# Designing a minibinder against a zinc-ribbon domain-containing protein

The binder covers a surface where helix meets strand on its target, a zinc-ribbon domain-containing protein from Oscillospiraceae. This surface mixes nonpolar side chains with polar and charged ones.

Target sequence: MAMNNCPRCGKQIPDAVQACPGCGYVLEEYKVTVQGRHSSAATAVAALREVCGYTPDRAAQVLNAMPEVVYTTAALEEAVHMAQLLSDAGFDVALYGKEGQVCFQRDLKD

Starting binder, 81 residues: SSVVAEISRILIAENEGKLSENFQAIFLFYSYQFYRKYKKQGLSDEEIKEKILSIGRDMVKKGYNGKSPEEIEAEFEKILN

Predicted complex (target, then binder):
Amino acid sequence: MAMNNCPRCGKQIPDAVQACPGCGYVLEEYKVTVQGRHSSAATAVAALREVCGYTPDRAAQVLNAMPEVVYTTAALEEAVHMAQLLSDAGFDVALYGKEGQVCFQRDLKD
Amino acid sequence: SSVVAEISRILIAENEGKLSENFQAIFLFYSYQFYRKYKKQGLSDEEIKEKILSIGRDMVKKGYNGKSPEEIEAEFEKILN
């Protein structure tokens, strides 16, 4: 059985599983992560609240825990739209495919 | 926008669903950027649909569906600018 690494936590897992047994990451859905910010903390908190609907505490938690999955969906179009919104808000973003691979990554320069 | 989602569905159907997940994701991402650019230029949604679909078709014809994410991104960036 072929093995992959969980995109969220890095634990080695079999290719065929539906979810990571270590962290619960669902492998059958697209995932959007924020991986870094290029705006002030205040602006980044406001963006996560606006885009993701987070409380201020959850937004701050995400900023301190990057890279962090902030959106999951079965629809590729929805995942890409979310990645676009977060990139516009000054985040480095990645989109993970249904098999856990990085489909798309946009890192802003310094 | 619904225009971008429609364009993606058309291109996928034209290619019998054989577009890679990477190509689909990157095409969608750049389609939002092309839409914004052409909308600022005053094009109608119908004109924008045709322009973006033409870009996607050309990328497939040139073999970009089988290329790396970095190569696909670089070509779309070139077209965007």

All structures and binding effects described here are computed predictions, and none has been measured. Each variant is built on the baseline, meaning the best design so far, and compared with it. Target residues are labelled as such; all others belong to the binder.

## 1. E21R

E21, in helix 2, hydrogen-bonds to target Y30 and rests against target Y30 and C103. True or false: E21R would boost predicted affinity.

Result: False; predicted affinity stays level, and the baseline stands. R21 keeps the hydrogen bond and gains a salt bridge to target E28, but positions 21 and 22 lose target C103. These changes may cancel out.

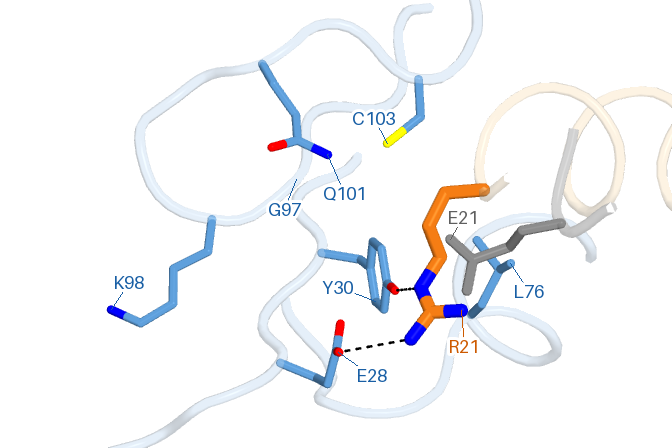
E21R near target E28, Y30 and C103, with the old side chain gray, the new one orange and target residues blue. Here and below, any dashes link polar atoms that lie close in one sampled model; the description keeps to bonds found in a majority of the models.

## 2. A5G and A25G

A5 in helix 1 touches target E77, and A25 in helix 2 touches target F104. Does the variant with A5G and A25G retain, exceed or fall short of the baseline's predicted binding?

Result: It falls short in the prediction, and no reliable bound arrangement emerges. Glycine removes both methyl groups and tends to loosen helices; either effect could be responsible.

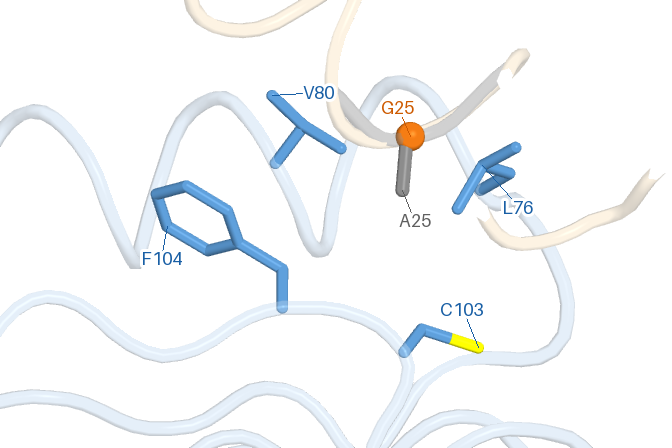
A25G, laid onto the earlier design's pose, near target V80 and F104.

## 3. Q33E and I79A

Q33 in helix 2 grazes target Q84 and R106, while I79 in helix 4 has no lasting target contact. Say we introduce Q33E and I79A: gain, loss or no real change?

Result: No real change in predicted binding, so neither is kept. E33 lies against target Q84 and hydrogen-bonds to it, but repulsion from nearby target D88 may offset the benefit. A79 stays out of the interface.

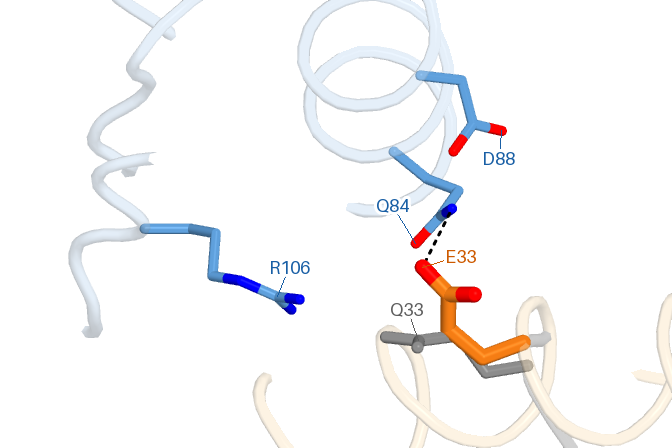
Q33E with target Q84, D88 and R106.

## 4. F29E and Q33A

F29, in helix 2, nestles among target V80, Q84, S87 and F104, whereas Q33 only brushes the surface. Would you keep or drop a variant with F29E and Q33A?

Result: Drop it; predicted binding suffers badly. The binder can no longer be placed with confidence. Putting a charge into a largely nonpolar contact is the likely cause, though Q33A may contribute.

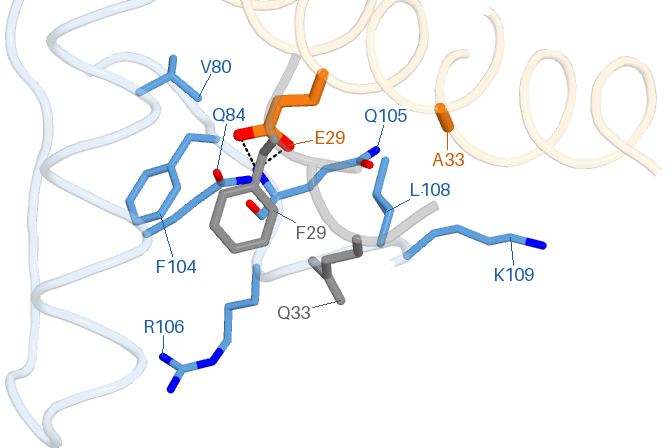
F29E and Q33A with target V80, Q84, F104 and R106.

## 5. L28F and R36E

In helix 2, L28 sits against target L76, E77 and V80, and R36 forms a salt bridge with target D88. How do L28F and R36E together affect affinity?

Result: Predicted affinity decreases, and the binder's position becomes uncertain. The larger ring may crowd its site, and E36 would face a like charge, but this pair cannot separate the two effects.

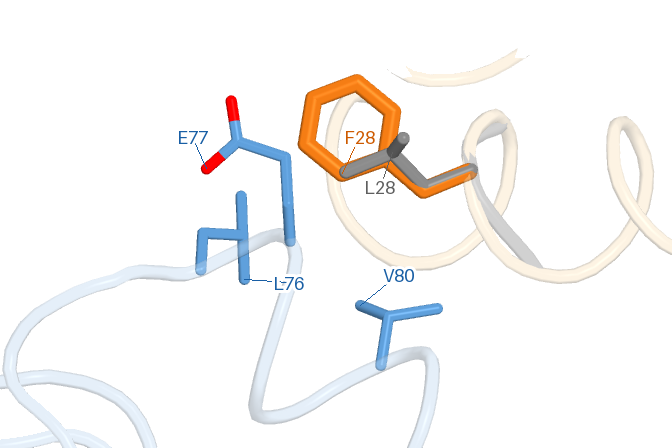
L28F, laid onto the earlier design's pose, with target L76, E77 and V80.

## 6. L28F

Now only L28 changes, at its contact with target L76, E77 and V80. True or false: L28F alone would raise predicted affinity.

Result: False; predicted affinity goes down, again without a dependable binding geometry. L28F is thus harmful by itself. Both side chains are nonpolar, so the problem is probably shape: a rigid ring may not fit against the target helix as leucine does.

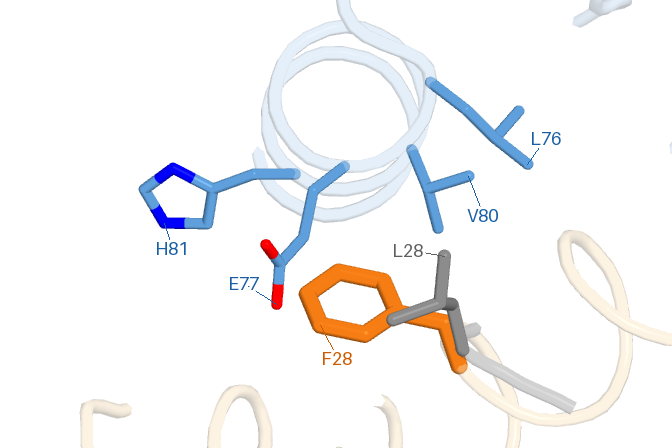
L28F with target L76, E77, V80 and H81.

## 7. Q33E

Q33 lies just within reach of target Q84 and R106. Does Q33E alone retain, exceed or fall short of the baseline's binding?

Result: It retains the predicted binding, and the starting design remains the baseline. E33 again hydrogen-bonds to target Q84 while approaching the negative target D88, consistent with attraction and repulsion balancing.

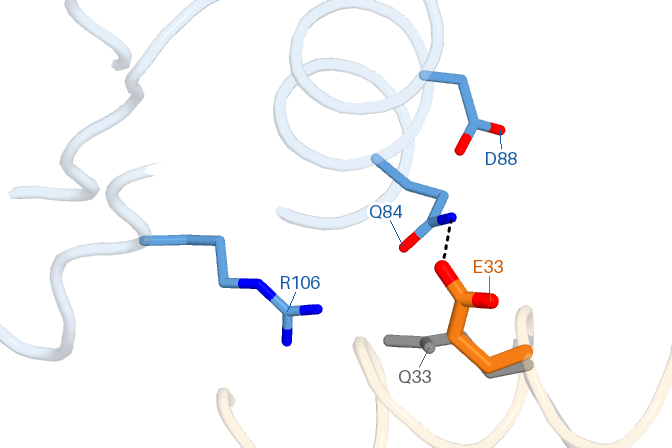
Q33E beside target Q84, D88 and R106.

## 8. E73Q

E73, in helix 4, makes only glancing contact with target F104 and Q105. Say we build in E73Q: gain, loss or no real change?

Result: A large predicted gain, and this variant becomes the baseline. Q73 hydrogen-bonds to the backbone of target Q105, while N22 loses its contact with target C103. Unlike glutamate, glutamine can donate a hydrogen bond and has no charge to bury, which probably suits this target strand.

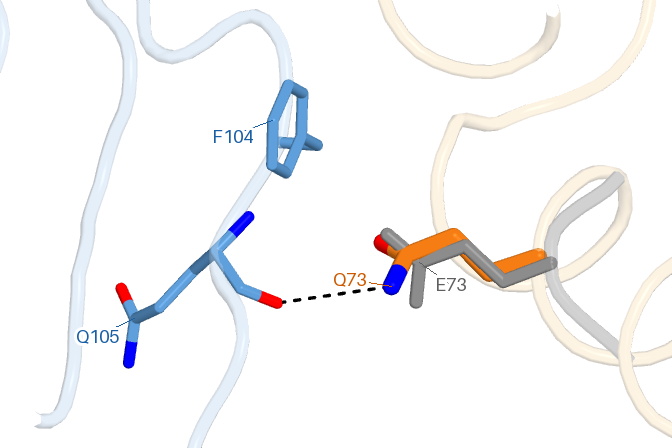
E73Q with target F104 and Q105.

## 9. E21Q

In the new baseline, E21 hydrogen-bonds to target Y30, Q101 and the K98 backbone, and touches target Y30, G97 and C103. Would you keep E21Q or drop it?

Result: Either way; predicted binding doesn't shift, and E21 stays. Q21 still touches target Y30 and C103 and bonds to target Q101, but loses the other hydrogen bonds. Elsewhere, N22 gains target C103 and F29 gains target S87, while A5 loses target E77. A negative charge seems unnecessary at position 21.

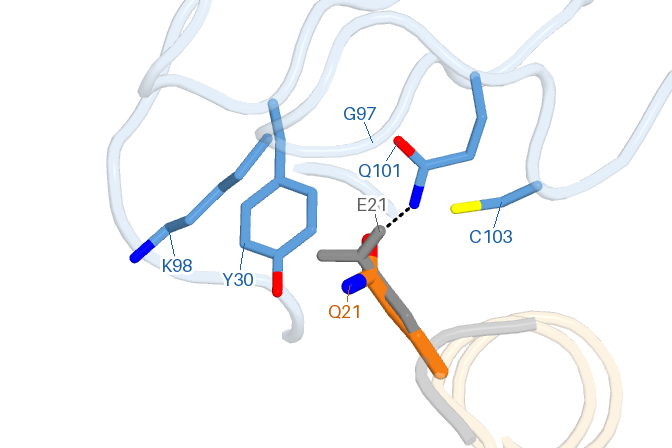
E21Q with target Y30, Q101 and C103.

## 10. R36K

R36 pairs its positive charge with target D88. What effect does R36K have on affinity?

Result: Predicted affinity increases, and R36K joins E73Q in the baseline. K36 preserves the salt bridge, and F29 gains target S87. Meanwhile, A5 loses target E77, L28 loses target L76, and Q33 loses a hydrogen bond to target Q84. The slimmer lysine may let the helix settle differently, but the contacts do not clearly explain the gain.

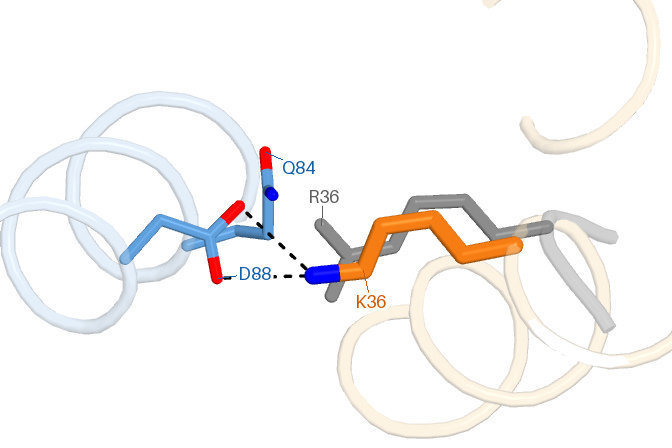
R36K with target Q84 and D88.

## 11. L28I and K36Y

L28 now rests on target E77 and V80, and K36 pairs with target D88. True or false: L28I with K36Y would boost predicted affinity.

Result: False; predicted affinity drops sharply. I28 reaches only target V80, and Y36 finds no stable partner. R9 also loses its salt bridge to target E77, although Q33 gains a hydrogen bond to target D88. Lost charge pairing and isoleucine's different branching plausibly share the blame.

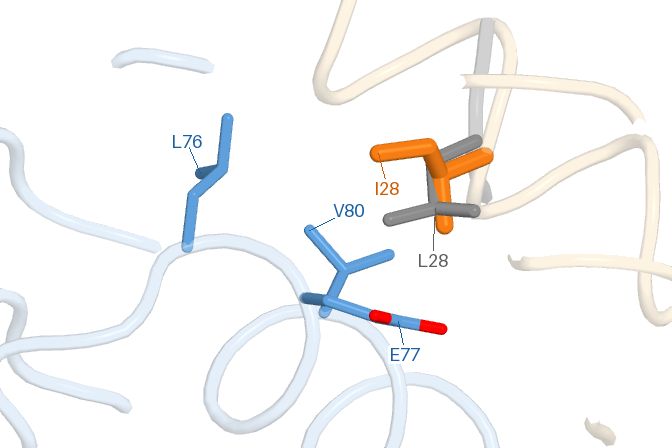
L28I with target L76, E77 and V80.

## 12. E21M and Y30S

E21 hydrogen-bonds to target Y30 and Q101, while the binder's own Y30, in helix 2, skims target R106. Does the variant with E21M and Y30S retain, exceed or fall short of the baseline's binding?

Result: Its predicted binding falls far short. M21 touches target Y30, L76 and C103 without hydrogen bonding, and S30 makes no regular target contact. Q73 also loses its bond to the target Q105 backbone. Extra nonpolar contact apparently cannot make up for these losses, though neither replacement is isolated.

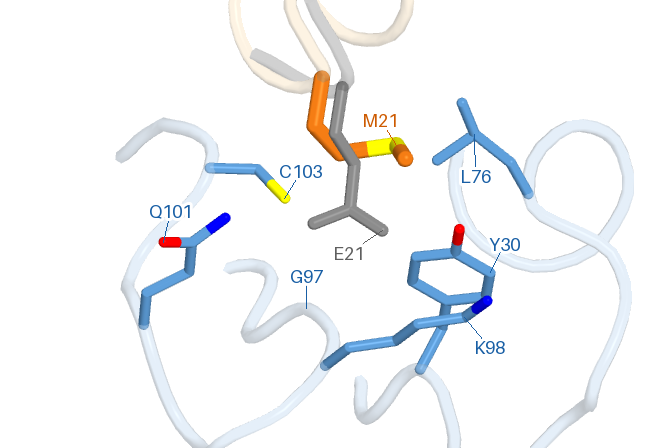
E21M with target Y30, L76, Q101 and C103.

## 13. R9A and Y32F

R9 in helix 1 forms a salt bridge with target E77, and Y32 in helix 2 lies across target V80, H81 and Q84. Say we introduce R9A and Y32F: gain, loss or no real change?

Result: A predicted loss. F32 keeps tyrosine's partners and L28 regains target L76, but A9 no longer engages the target. The missing salt bridge is the likelier cause, although the tyrosine hydroxyl may matter too.

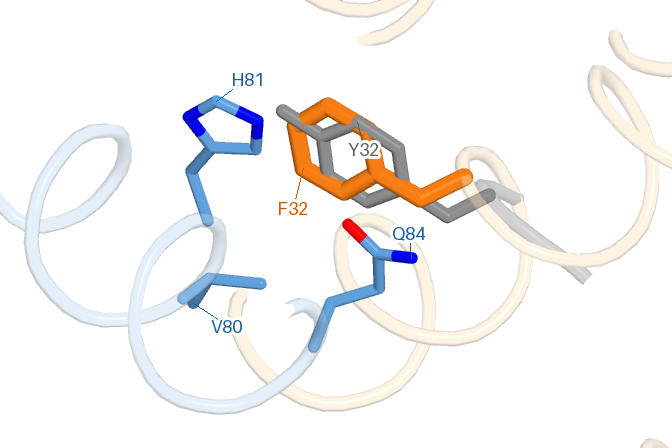
Y32F with target V80, H81 and Q84.

## 14. R9K and I26Q

R9 pairs with target E77, and I26 in helix 2 leans on target F104. Would you keep or drop a variant with R9K and I26Q?

Result: Drop it; predicted binding suffers. K9 fails to hold the salt bridge despite its charge. Q26 still touches target F104 and hydrogen-bonds to the target C103 backbone, while A25 gains target C103 and L28 gains target L76. Lysine's shorter reach, or the cost of burying a polar group, may outweigh these additions.

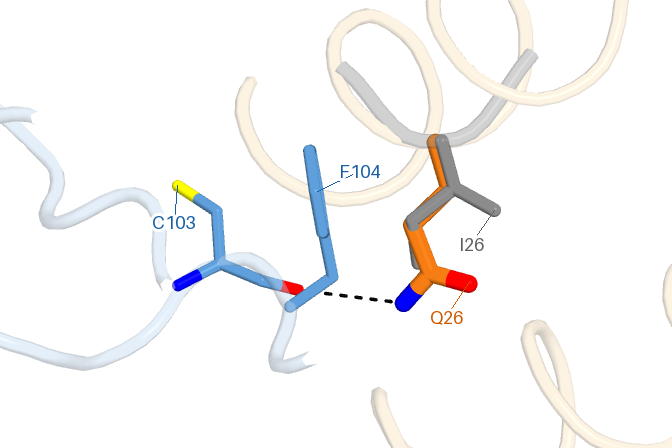
I26Q with target C103 and F104.

## 15. A5E and Q33E

A5 now only brushes target E77, and Q33 has faint contact with target Q84 and D88. How do A5E and Q33E together affect affinity?

Result: Predicted affinity increases, and both replacements enter the baseline. E5 lies against target E77, and E33 hydrogen-bonds to target Q84. Each also sits near a like charge, target E77 and D88 respectively, so the contacts explain the gain only partly. Q33E was neutral in the starting design, but neither replacement is tested alone on this baseline.

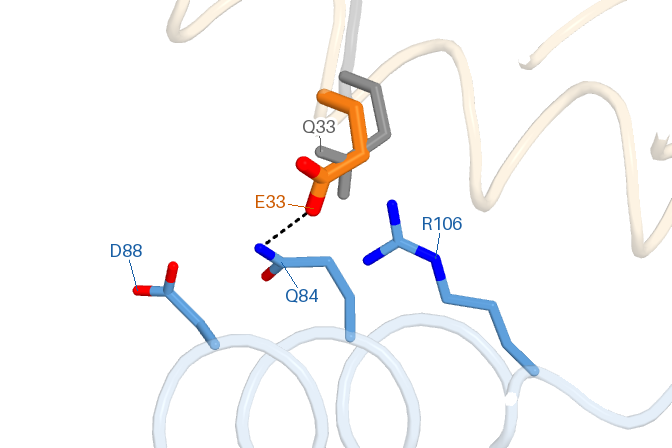
Q33E near target Q84, D88 and R106.

## 16. E21Y and Y32E

E21 bonds to target Y30 and Q101, and Y32 covers target H81 and Q84. True or false: E21Y with Y32E would raise predicted affinity.

Result: False; predicted affinity falls steeply. Y21 hardly reaches target Y30, and E32 keeps only target Q84. F29 loses target A83, though L28 gains target L76. Losing the hydrogen bonds at 21, the broad ring at 32, or both probably accounts for the drop.

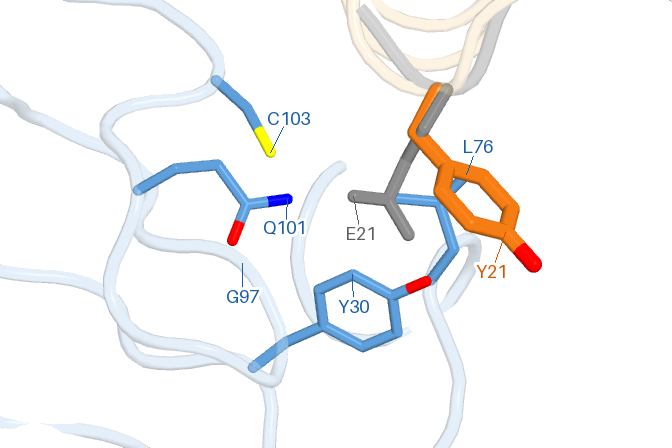
E21Y with target Y30, Q101 and C103.

## 17. E5F

E5 lies against target E77, although both are negative. Does the E5F variant retain, exceed or fall short of the baseline's binding?

Result: Its predicted binding falls short. F5 still touches target E77 and removes the like-charge pairing, so the contacts offer no explanation. A bulky nonpolar ring may simply be ill suited to this charged spot.

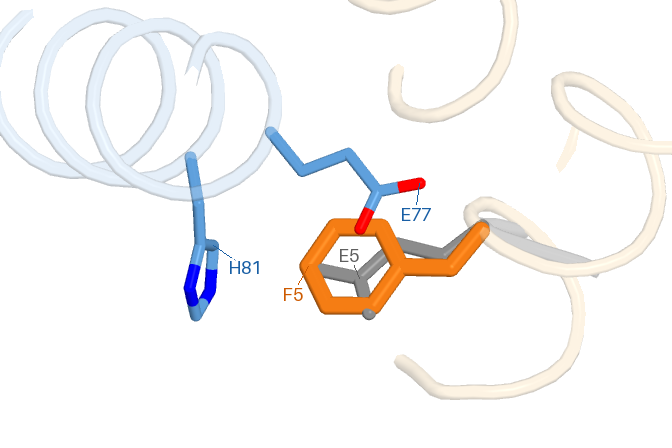
E5F with target E77 and H81.

## 18. R9T and E21A

R9 pairs with target E77, while E21 engages target Y30, Q101 and C103. Say we build in R9T and E21A: gain, loss or no real change?

Result: A large predicted loss. Neither shorter side chain keeps a steady hold on the target, and E5's charge no longer lies close to target E77. Removing polar links from two helices at once is the likely cause, with each one's share unknown.

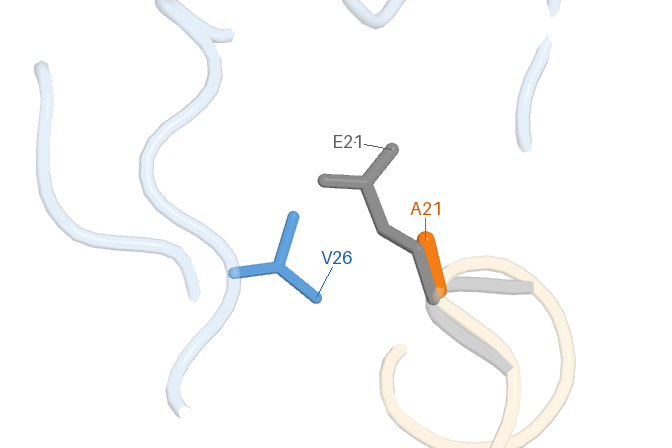
E21A with target V26, showing the old binder laid onto the new pose.

## 19. N22W

N22, in helix 2, touches target C103. Would you keep N22W or drop it?

Result: Drop it; predicted binding weakens. W22 spreads over target L95, Y96, G97, G100, Q101 and V102 and hydrogen-bonds to the target E99 backbone. I26 gains target V102, and Q73 bonds to the target C103 backbone. However, E21 loses target Q101 and C103, and A25 loses target F104. The large ring seems to win its contacts by displacing more useful ones.

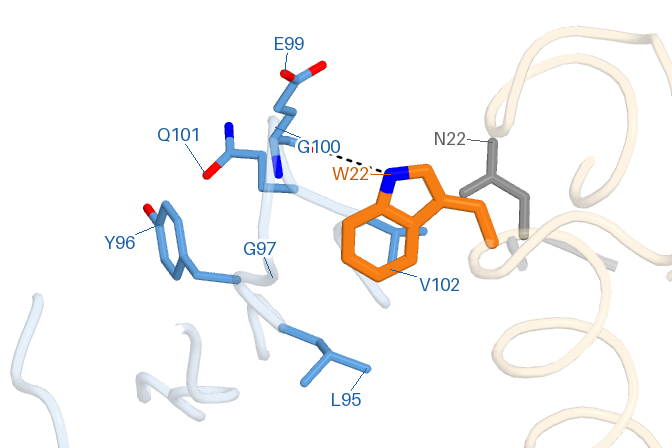
N22W with target L95, Y96, E99 and V102.

## The resulting design

The best design is variant 15, which carries A5E, Q33E, R36K and E73Q. It is predicted to bind far better than the start, with a confidently modelled interface.

Final sequence: SSVVEEISRILIAENEGKLSENFQAIFLFYSYEFYKKYKKQGLSDEEIKEKILSIGRDMVKKGYNGKSPEEIQAEFEKILN

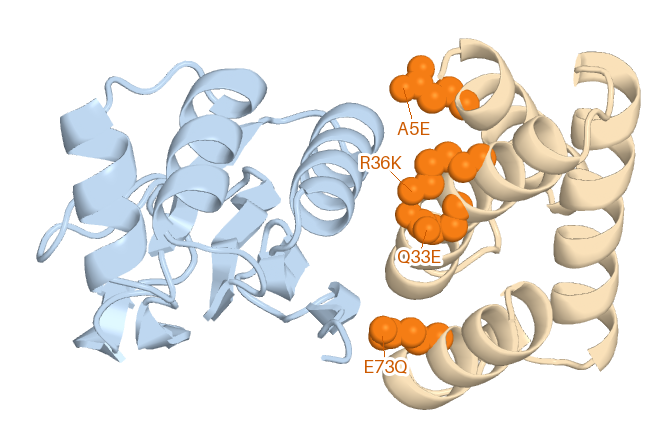
The final complex, with the target pale blue, the binder pale orange and side chains that differ from the start as orange spheres.

## What this target wants from a binder

The predictions favor a closely fitted nonpolar face on helix 2. A25 and I26 meet target F104, L28 meets target V80, F29 spans both, and Y32 covers target H81 and Q84. Phenylalanine at 28 is disfavored, as are the paired replacements that put glutamate at 29 or 32, or glycine at 5 and 25.

Around this face, they favor well-placed polar groups. The clearest gain comes from a neutral amide at 73, bonding to the target Q105 backbone. Position 21 accepts long polar side chains (glutamate, glutamine or arginine), whereas methionine, tyrosine and alanine fare poorly, each alongside a second replacement. Salt bridges join R9 to target E77, K36 to target D88, and binder E77, which is never varied, to target R106. Lysine is preferred at 36, but only arginine holds the bridge at 9. Glutamates at 5 and 33 are favored together despite nearby like charges.

Finally, the predictions argue against adding bulk at the rim: phenylalanine at 5 and tryptophan at 22 both weaken modelled binding, even though the tryptophan touches much more of the target.